The target was HigA, the antidote protein of a bacterial toxin-antitoxin module, or possibly one domain of it. Its binding site combined a loop with neighboring helices, offering both hydrophobic and charged side chains.

Target sequence: MYGDIVREQGTGATVPQSKTKKGSLKRDWISPPGHTIADMLEERNWTQAQLADRLGVSRKHVSELVTGKAAISEANAIKLARVLGSTVGFWLKREACYRSALADLNTI

The starting design was a 72-residue helical minibinder: SILTFKEAEKNTKKFTPKIKELVKKGSYKELENFLLKELGSEKNVKRFMRYFIGNVPPELARAVVKLHIKNQ

Co-folded model of the target and the binder:
């Protein structure tokens, strides 16, 4: 009588643990659209508070956009395009590419 | 000097043919060296790549990001 069900025991959900080059992994090109917001603020010498005033949103909301805690919604893409420039499409493409890259990193 | 958004947008148009070529070859090191040579610093390369990804068709942006991930 067989009872040897081999259970695969990955703690794969815990760590993206390929034992490869952990500390050397660089994801400089995988960043939320908020890092582009930060780039544009640096270029213009604006504070996040000044951006919040121009967008008509709270400072907290701007901070969440910049850090990537808040995603770029269509409504925010319209406001960003109006205030910082570029296009609605640029901001939405940055968000979509970021989400796609995160999905790719989560695969084996 | 820091790369402005306008400069990155202009450079995106200028560099896209070469970037496509190097991505098609799978030549990440050549791509990295090309960008460093043209843009002058790692800071500017990072700023350029953030703008480039938002300015090109999604399939090209994804291909560049996948090549980057594969070579880290």
């Amino acid at each position: 009588m067989y009872g040897d069900i081999v259970r695969e025991q990955g703690t794969g959900a815990t760590v993206p643990q390929s034992k490869t080059k952990k500390g050397s992994l660089k994801r400089d090109w995988i960043s939320p659209p908020g890092h582009t917001i930060a780039d544009m603020l640096e270029e213009r010498n604006w504070t996040q508070a000044q951006l919040a005033d121009r967008l008509g949103v709270s400072r907290k909301h701007v901070s969440e956009l910049v850090t990537g805690k808040a995603a770029i919604s269509e409504a925010n893409a319209i406001k960003l395009a109006r205030v910082l420039g570029s296009t609605v499409g640029f901001w939405l493409k940055r968000e979509a590419c970021y989400r796609s890259a995160l999905a790719d990193l989560n695969t084996i | 000097s820091i790369l402005t958004f306008k400069e990155a947008e202009k450079n995106t148009k200028k560099f896209t043919p070469k970037i496509k070529e190097l991505v098609k070859k799978g030549s990440y090191k050549e791509l990295e060296n090309f960008l460093l040579k043209e843009l002058g610093s790692e800071k500017n390369v990072k700023r350029f790549m953030r703008y480039f990804i938002g300015n090109v068709p999604p399939e090209l942006a994804r291909a560049v990001v996948k090549l980057h991930i594969k070579n880290q």

All structures and binding effects described here were computed, and none is an experimental finding.

## Variant 1: position 50

Arg50Lys, in the binder's third helix, weakened predicted binding. Arginine had formed a salt bridge with target Asp39, a backbone hydrogen bond to target Arg94, and packing contacts with target His35 and Arg94. Lysine kept the polar interactions but lost the packing, suggesting that arginine's broad, flat tip supplied more than charge.

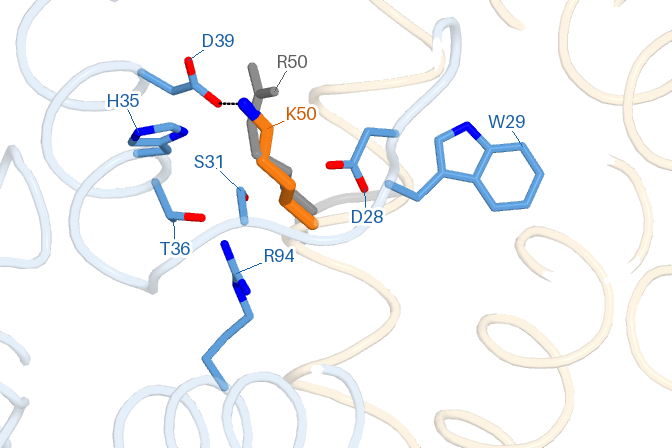
Arg50Lys near target His35, Asp39 and Arg94, with the old side chain gray, the new one orange and target residues blue. These views use one predicted model apiece and draw its polar contacts as dashes; the text counts only contacts that most of the models share.

## Variant 2: positions 45, 47 and 51

Predicted binding was weaker with Val45Ala, Arg47Met and Tyr51Gly together, all in the third helix. Alanine no longer reached target Trp29, and glycine gave up tyrosine's packing on target Thr36 and Asp39. Methionine still touched Asp39 but, being uncharged, lost the salt bridges to it and to target Glu42. Any of these losses could have mattered.

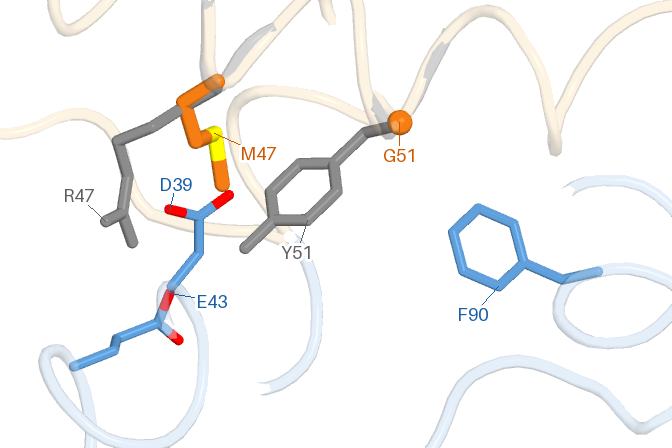
Arg47Met and Tyr51Gly near target Asp39, Glu43 and Phe90, with the old binder overlaid on the new pose.

## Variant 3: position 50

Arg50Gln gave weaker predicted binding. Glutamine made hydrogen bonds to target Ser31 and Thr36 and stayed against target Arg94, but lost the Asp39 salt bridge and the His35 contact. Together with the lysine result, this suggested that the position benefited from both arginine's charge and its shape.

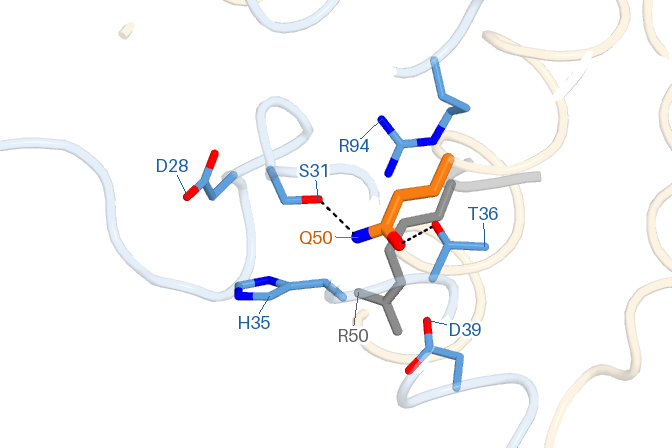
Arg50Gln among target Ser31, His35, Thr36, Asp39 and Arg94.

## Variant 4: position 31

Leu31Ile, in the second helix, left predicted binding essentially unchanged. Leucine had rested on target Trp29, whereas isoleucine only grazed it. Binder Leu35 also lost that contact, while binder His68 gained one with target Lys26. The rearrangement seemed tolerable, but the swap was not kept.

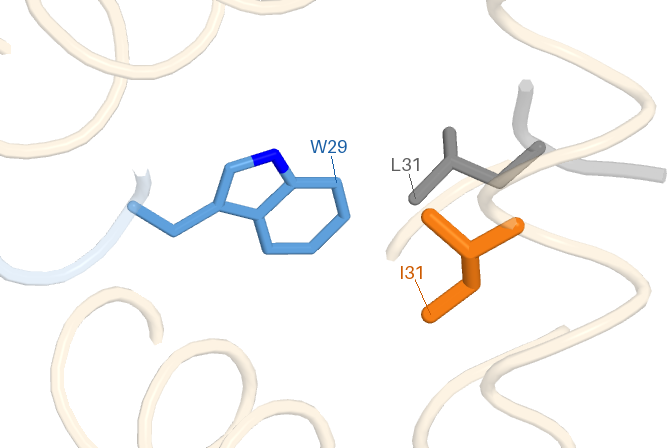
Leu31Ile beside target Trp29.

## Variant 5: position 69

With Ile69His, in the fourth helix, predicted binding became much weaker. Isoleucine had packed against target Ile30 and Leu105, and histidine retained only Leu105. A polar ring was probably a poor match for this aliphatic patch.

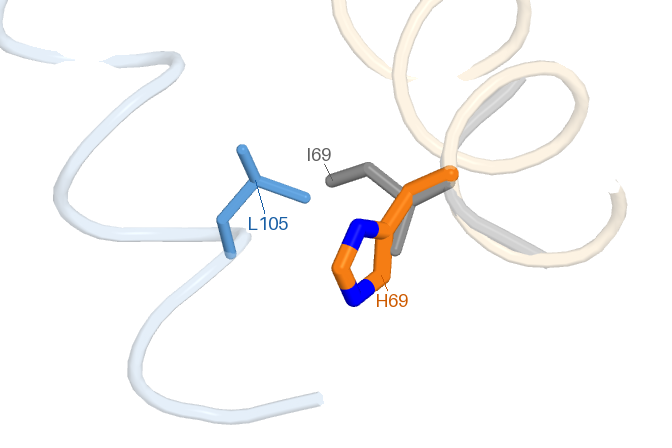
Ile69His beside target Leu105, with the old binder overlaid on the new pose.

## Variant 6: position 32

Glu32Asp, in the second helix, strengthened predicted binding. Glutamate had made no lasting contact, but aspartate packed against target Arg27 and Trp29 and formed a salt bridge with Arg27. The shorter side chain apparently placed the same charge more usefully. This variant became the current lead.

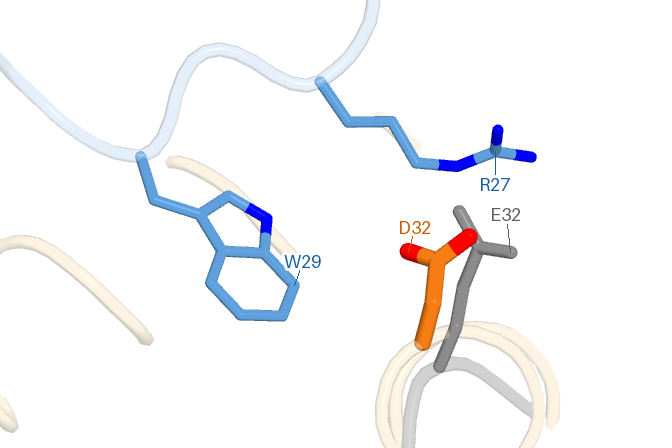
Glu32Asp beside target Arg27 and Trp29.

## Variant 7: position 65

Predicted binding grew stronger with Val65Ile, in the fourth helix. Valine had touched target Ile30 and Ala101, while isoleucine lay against Ile30 and Trp29. Binder Val45 also regained contact with Trp29. The extra carbon may have filled this hydrophobic region better, and the swap joined Asp32 in the current lead.

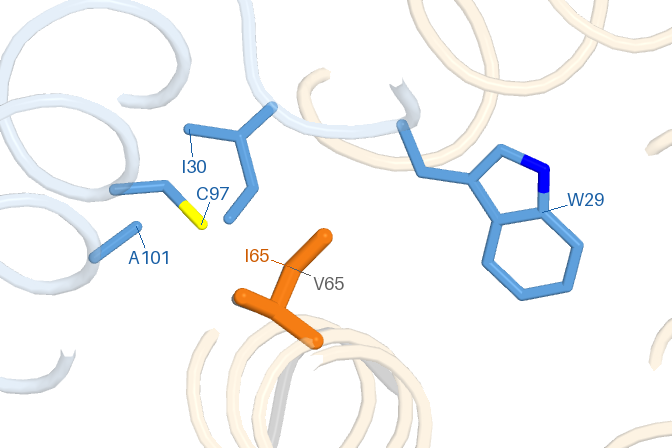
Val65Ile among target Trp29, Ile30, Cys97 and Ala101.

## Variant 8: position 51

Tyr51Phe made predicted binding weaker. In the current lead, this third-helix tyrosine packed against target Phe90, which phenylalanine only brushed. The missing hydroxyl may have helped seat the ring, although no lost hydrogen bond accounted for the result.

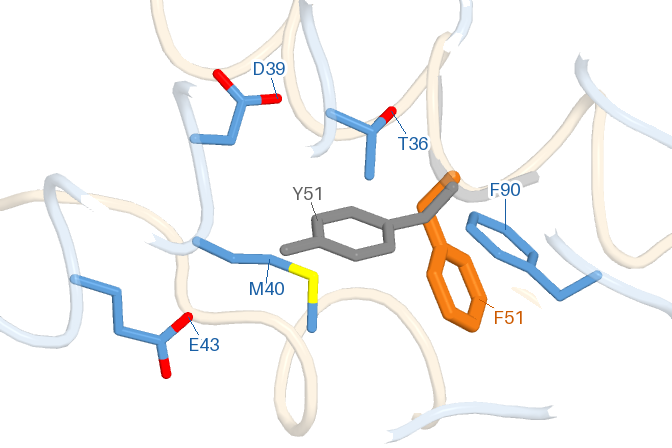
Tyr51Phe near target Thr36, Met40 and Phe90.

## Variant 9: positions 2, 47 and 58

Combining Ile2Asn, Arg47Asn and Pro58Gln weakened predicted binding. Position 2, in the binder's opening loop, lost its packing on target Glu42. Short, neutral Asn47 could not replace arginine's salt bridges to target Asp39 and Glu42. In the fourth helix, Gln58 skimmed target Lys93 and Ala96, where proline had made no stable contact. The lost charge pairing was a plausible cause, though not an isolated one.

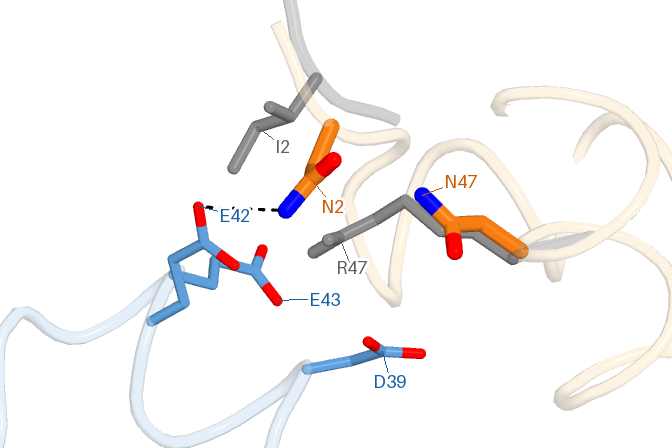
Arg47Asn and Ile2Asn near target Asp39, Glu42 and Glu43.

## Variant 10: position 68

His68Gln, in the fourth helix, led to weaker predicted binding. Histidine had hydrogen-bonded to the backbone of target Arg27 and Trp29 and packed against both residues and Ile30. Glutamine retained only the Trp29 packing. The rigid ring probably presented its polar atoms to the target loop better than a flexible amide could.

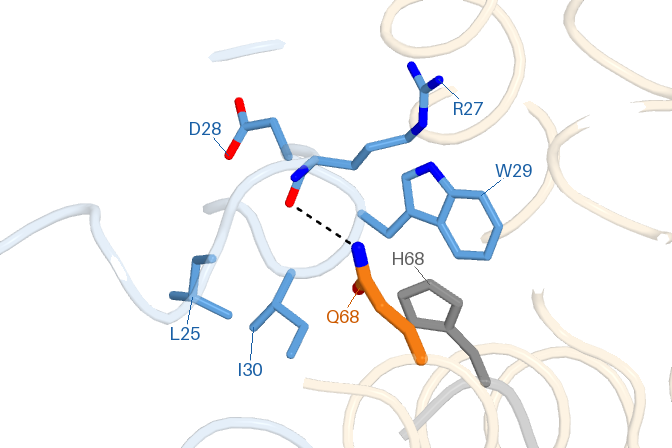
His68Gln beside target Arg27, Trp29 and Ile30.

## Variant 11: positions 32, 47 and 50

Asp32Glu, Arg47Gly and Arg50His together made predicted binding far weaker. The original residues had formed salt bridges with target Arg27, Asp39 and Glu42. The model could not place this variant reliably, so its new contacts were unknown. Disturbing the charge pairing at both the target loop and the acidic helix may have left too little to orient the binder.

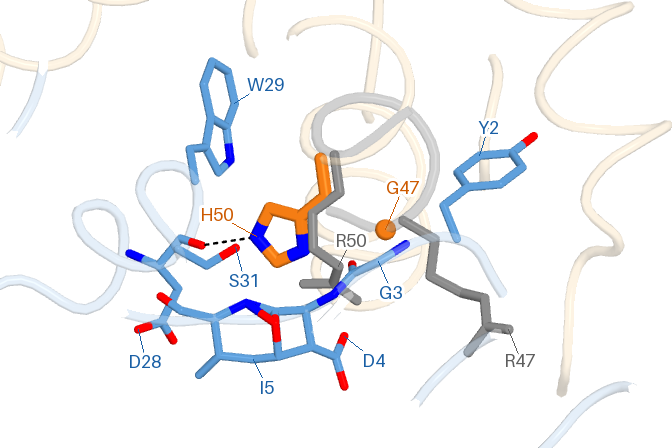
Arg50His and Arg47Gly, drawn with target residues including Tyr2, Asp4, Asp28 and Trp29.

## Variant 12: positions 28, 35 and 54

Predicted binding was much weaker after Tyr28Met, Leu35Phe and Gly54Ile. In the third helix, Ile54 packed against target Phe90, Arg94 and Cys97, where glycine had made little contact. However, both second-helix swaps lost target Trp29, as did binder Leu31 and Val45. The contacts gained apparently could not offset those lost around the tryptophan, but no single swap could be blamed.

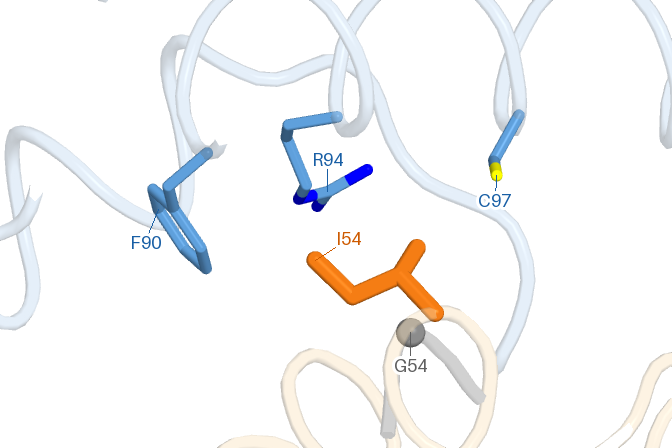
Gly54Ile near target Phe90, Arg94 and Cys97, with the old binder overlaid on the new pose.

## Variant 13: position 28

On its own, Tyr28Leu weakened predicted binding. Tyrosine had packed against target Trp29, while the smaller leucine found no steady partner. Binder Leu35 also left Trp29, and binder Asp32 lost its salt bridge to target Arg27. A new salt bridge from binder Lys46 to target Asp28 seemingly did not compensate.

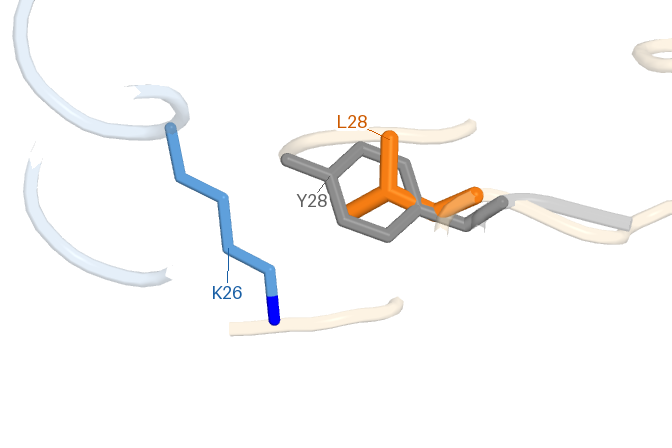
Tyr28Leu with target Lys26, the old binder overlaid on the new pose.

## Variant 14: position 28

Tyr28Gln gave far weaker predicted binding. Glutamine still touched target Trp29, but binder Asp32 and Glu42 both lost their salt bridges to target Arg27. As with leucine, the effect reached beyond the swapped residue, suggesting that tyrosine helped hold the target loop in a favorable arrangement.

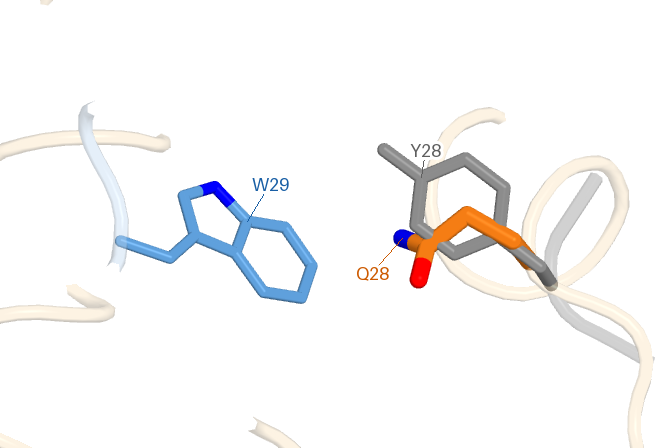
Tyr28Gln beside target Trp29, with the old binder overlaid on the new pose.

## Variant 15: positions 42, 47 and 66

With Glu42Ser, Arg47Glu and Lys66Gln, predicted binding was much weaker. In the third helix, serine lost glutamate's salt bridge to target Arg27. Glu47 made no lasting contact, perhaps because target Asp39 and Glu42 repelled its reversed charge. In the fourth helix, Gln66 hydrogen-bonded to target Asp104, which lysine had only grazed, but this apparently did not make up for the losses.

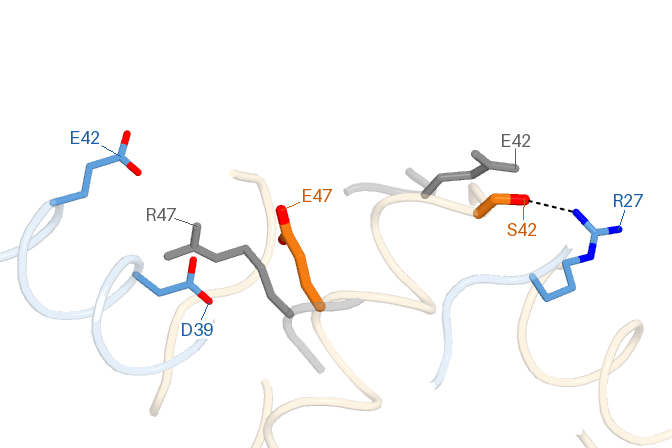
Arg47Glu and Glu42Ser near target Arg27, Asp39 and Glu42.

## Variant 16: positions 28, 49 and 58

Tyr28Leu, Met49Gln and Pro58Glu together produced stronger predicted binding. Leu28 lay against target Arg27, whereas tyrosine had touched Trp29. In the third helix, Gln49 kept methionine's contact with Trp29, added target Arg27 and Asp28, and hydrogen-bonded to the Asp28 backbone. Glu58 only brushed target Lys93 and Cys97, while binder Asp32 and Glu42 gained contact with target Leu25.

Because Tyr28Leu alone had weakened predicted binding, one or both companion swaps presumably outweighed or altered its effect. The Gln49 hydrogen bond was an attractive explanation, but it was never tested separately. All three swaps were kept.

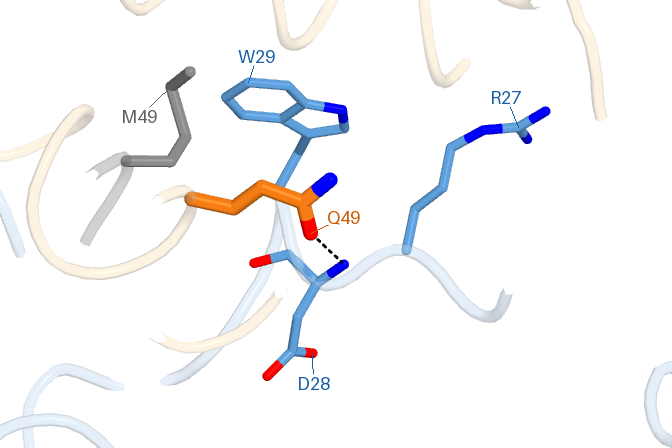
Met49Gln beside target Arg27, Asp28 and Trp29.

## The final design

Variant 16 was the best design overall, carrying Tyr28Leu, Glu32Asp, Met49Gln, Pro58Glu and Val65Ile. Its modelled interface was confident, and its predicted binding was much stronger than that of the starting design.

Final sequence: SILTFKEAEKNTKKFTPKIKELVKKGSLKELDNFLLKELGSEKNVKRFQRYFIGNVPEELARAVIKLHIKNQ

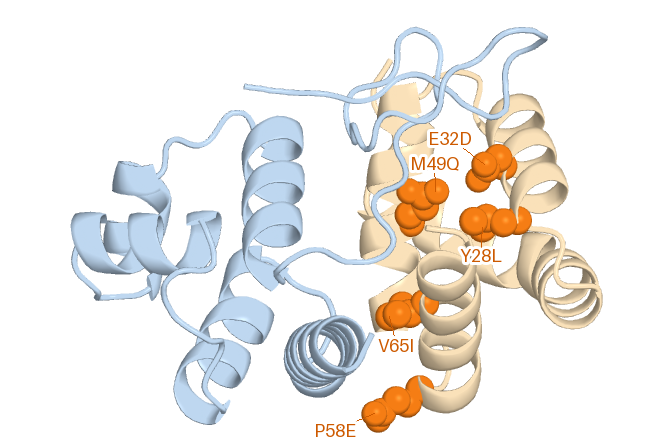
The final complex, with the target pale blue, the binder pale orange and side chains that differ from the start shown as orange spheres.

## What the target favored

The predictions favored a largely hydrophobic surface around target Trp29 and Ile30. Binder Leu31, Leu35, Phe52, Ile53 and Val64 surrounded the tryptophan, while isoleucines at 65 and 69 covered Ile30. Along the same target loop, they favored well-placed polar groups: aspartate at binder position 32 for target Arg27, histidine at 68 and, within the final combination, glutamine at 49.

Facing target Asp39 and Glu42, the predictions favored arginine at binder position 50 and probably at 47, which was only ever changed alongside other positions. Tyrosine was preferred to phenylalanine at 51. Binder Phe5 also packed against target Met40 and Phe90, though its contribution went untested.

The predictions argued against removing or reversing the positive charges facing the acidic helix, placing histidine at binder position 69, or exchanging Tyr28 for leucine or glutamine without accompanying swaps. New contacts elsewhere generally did not repay the loss of packing on Trp29 or charge pairing with Arg27 and Asp39.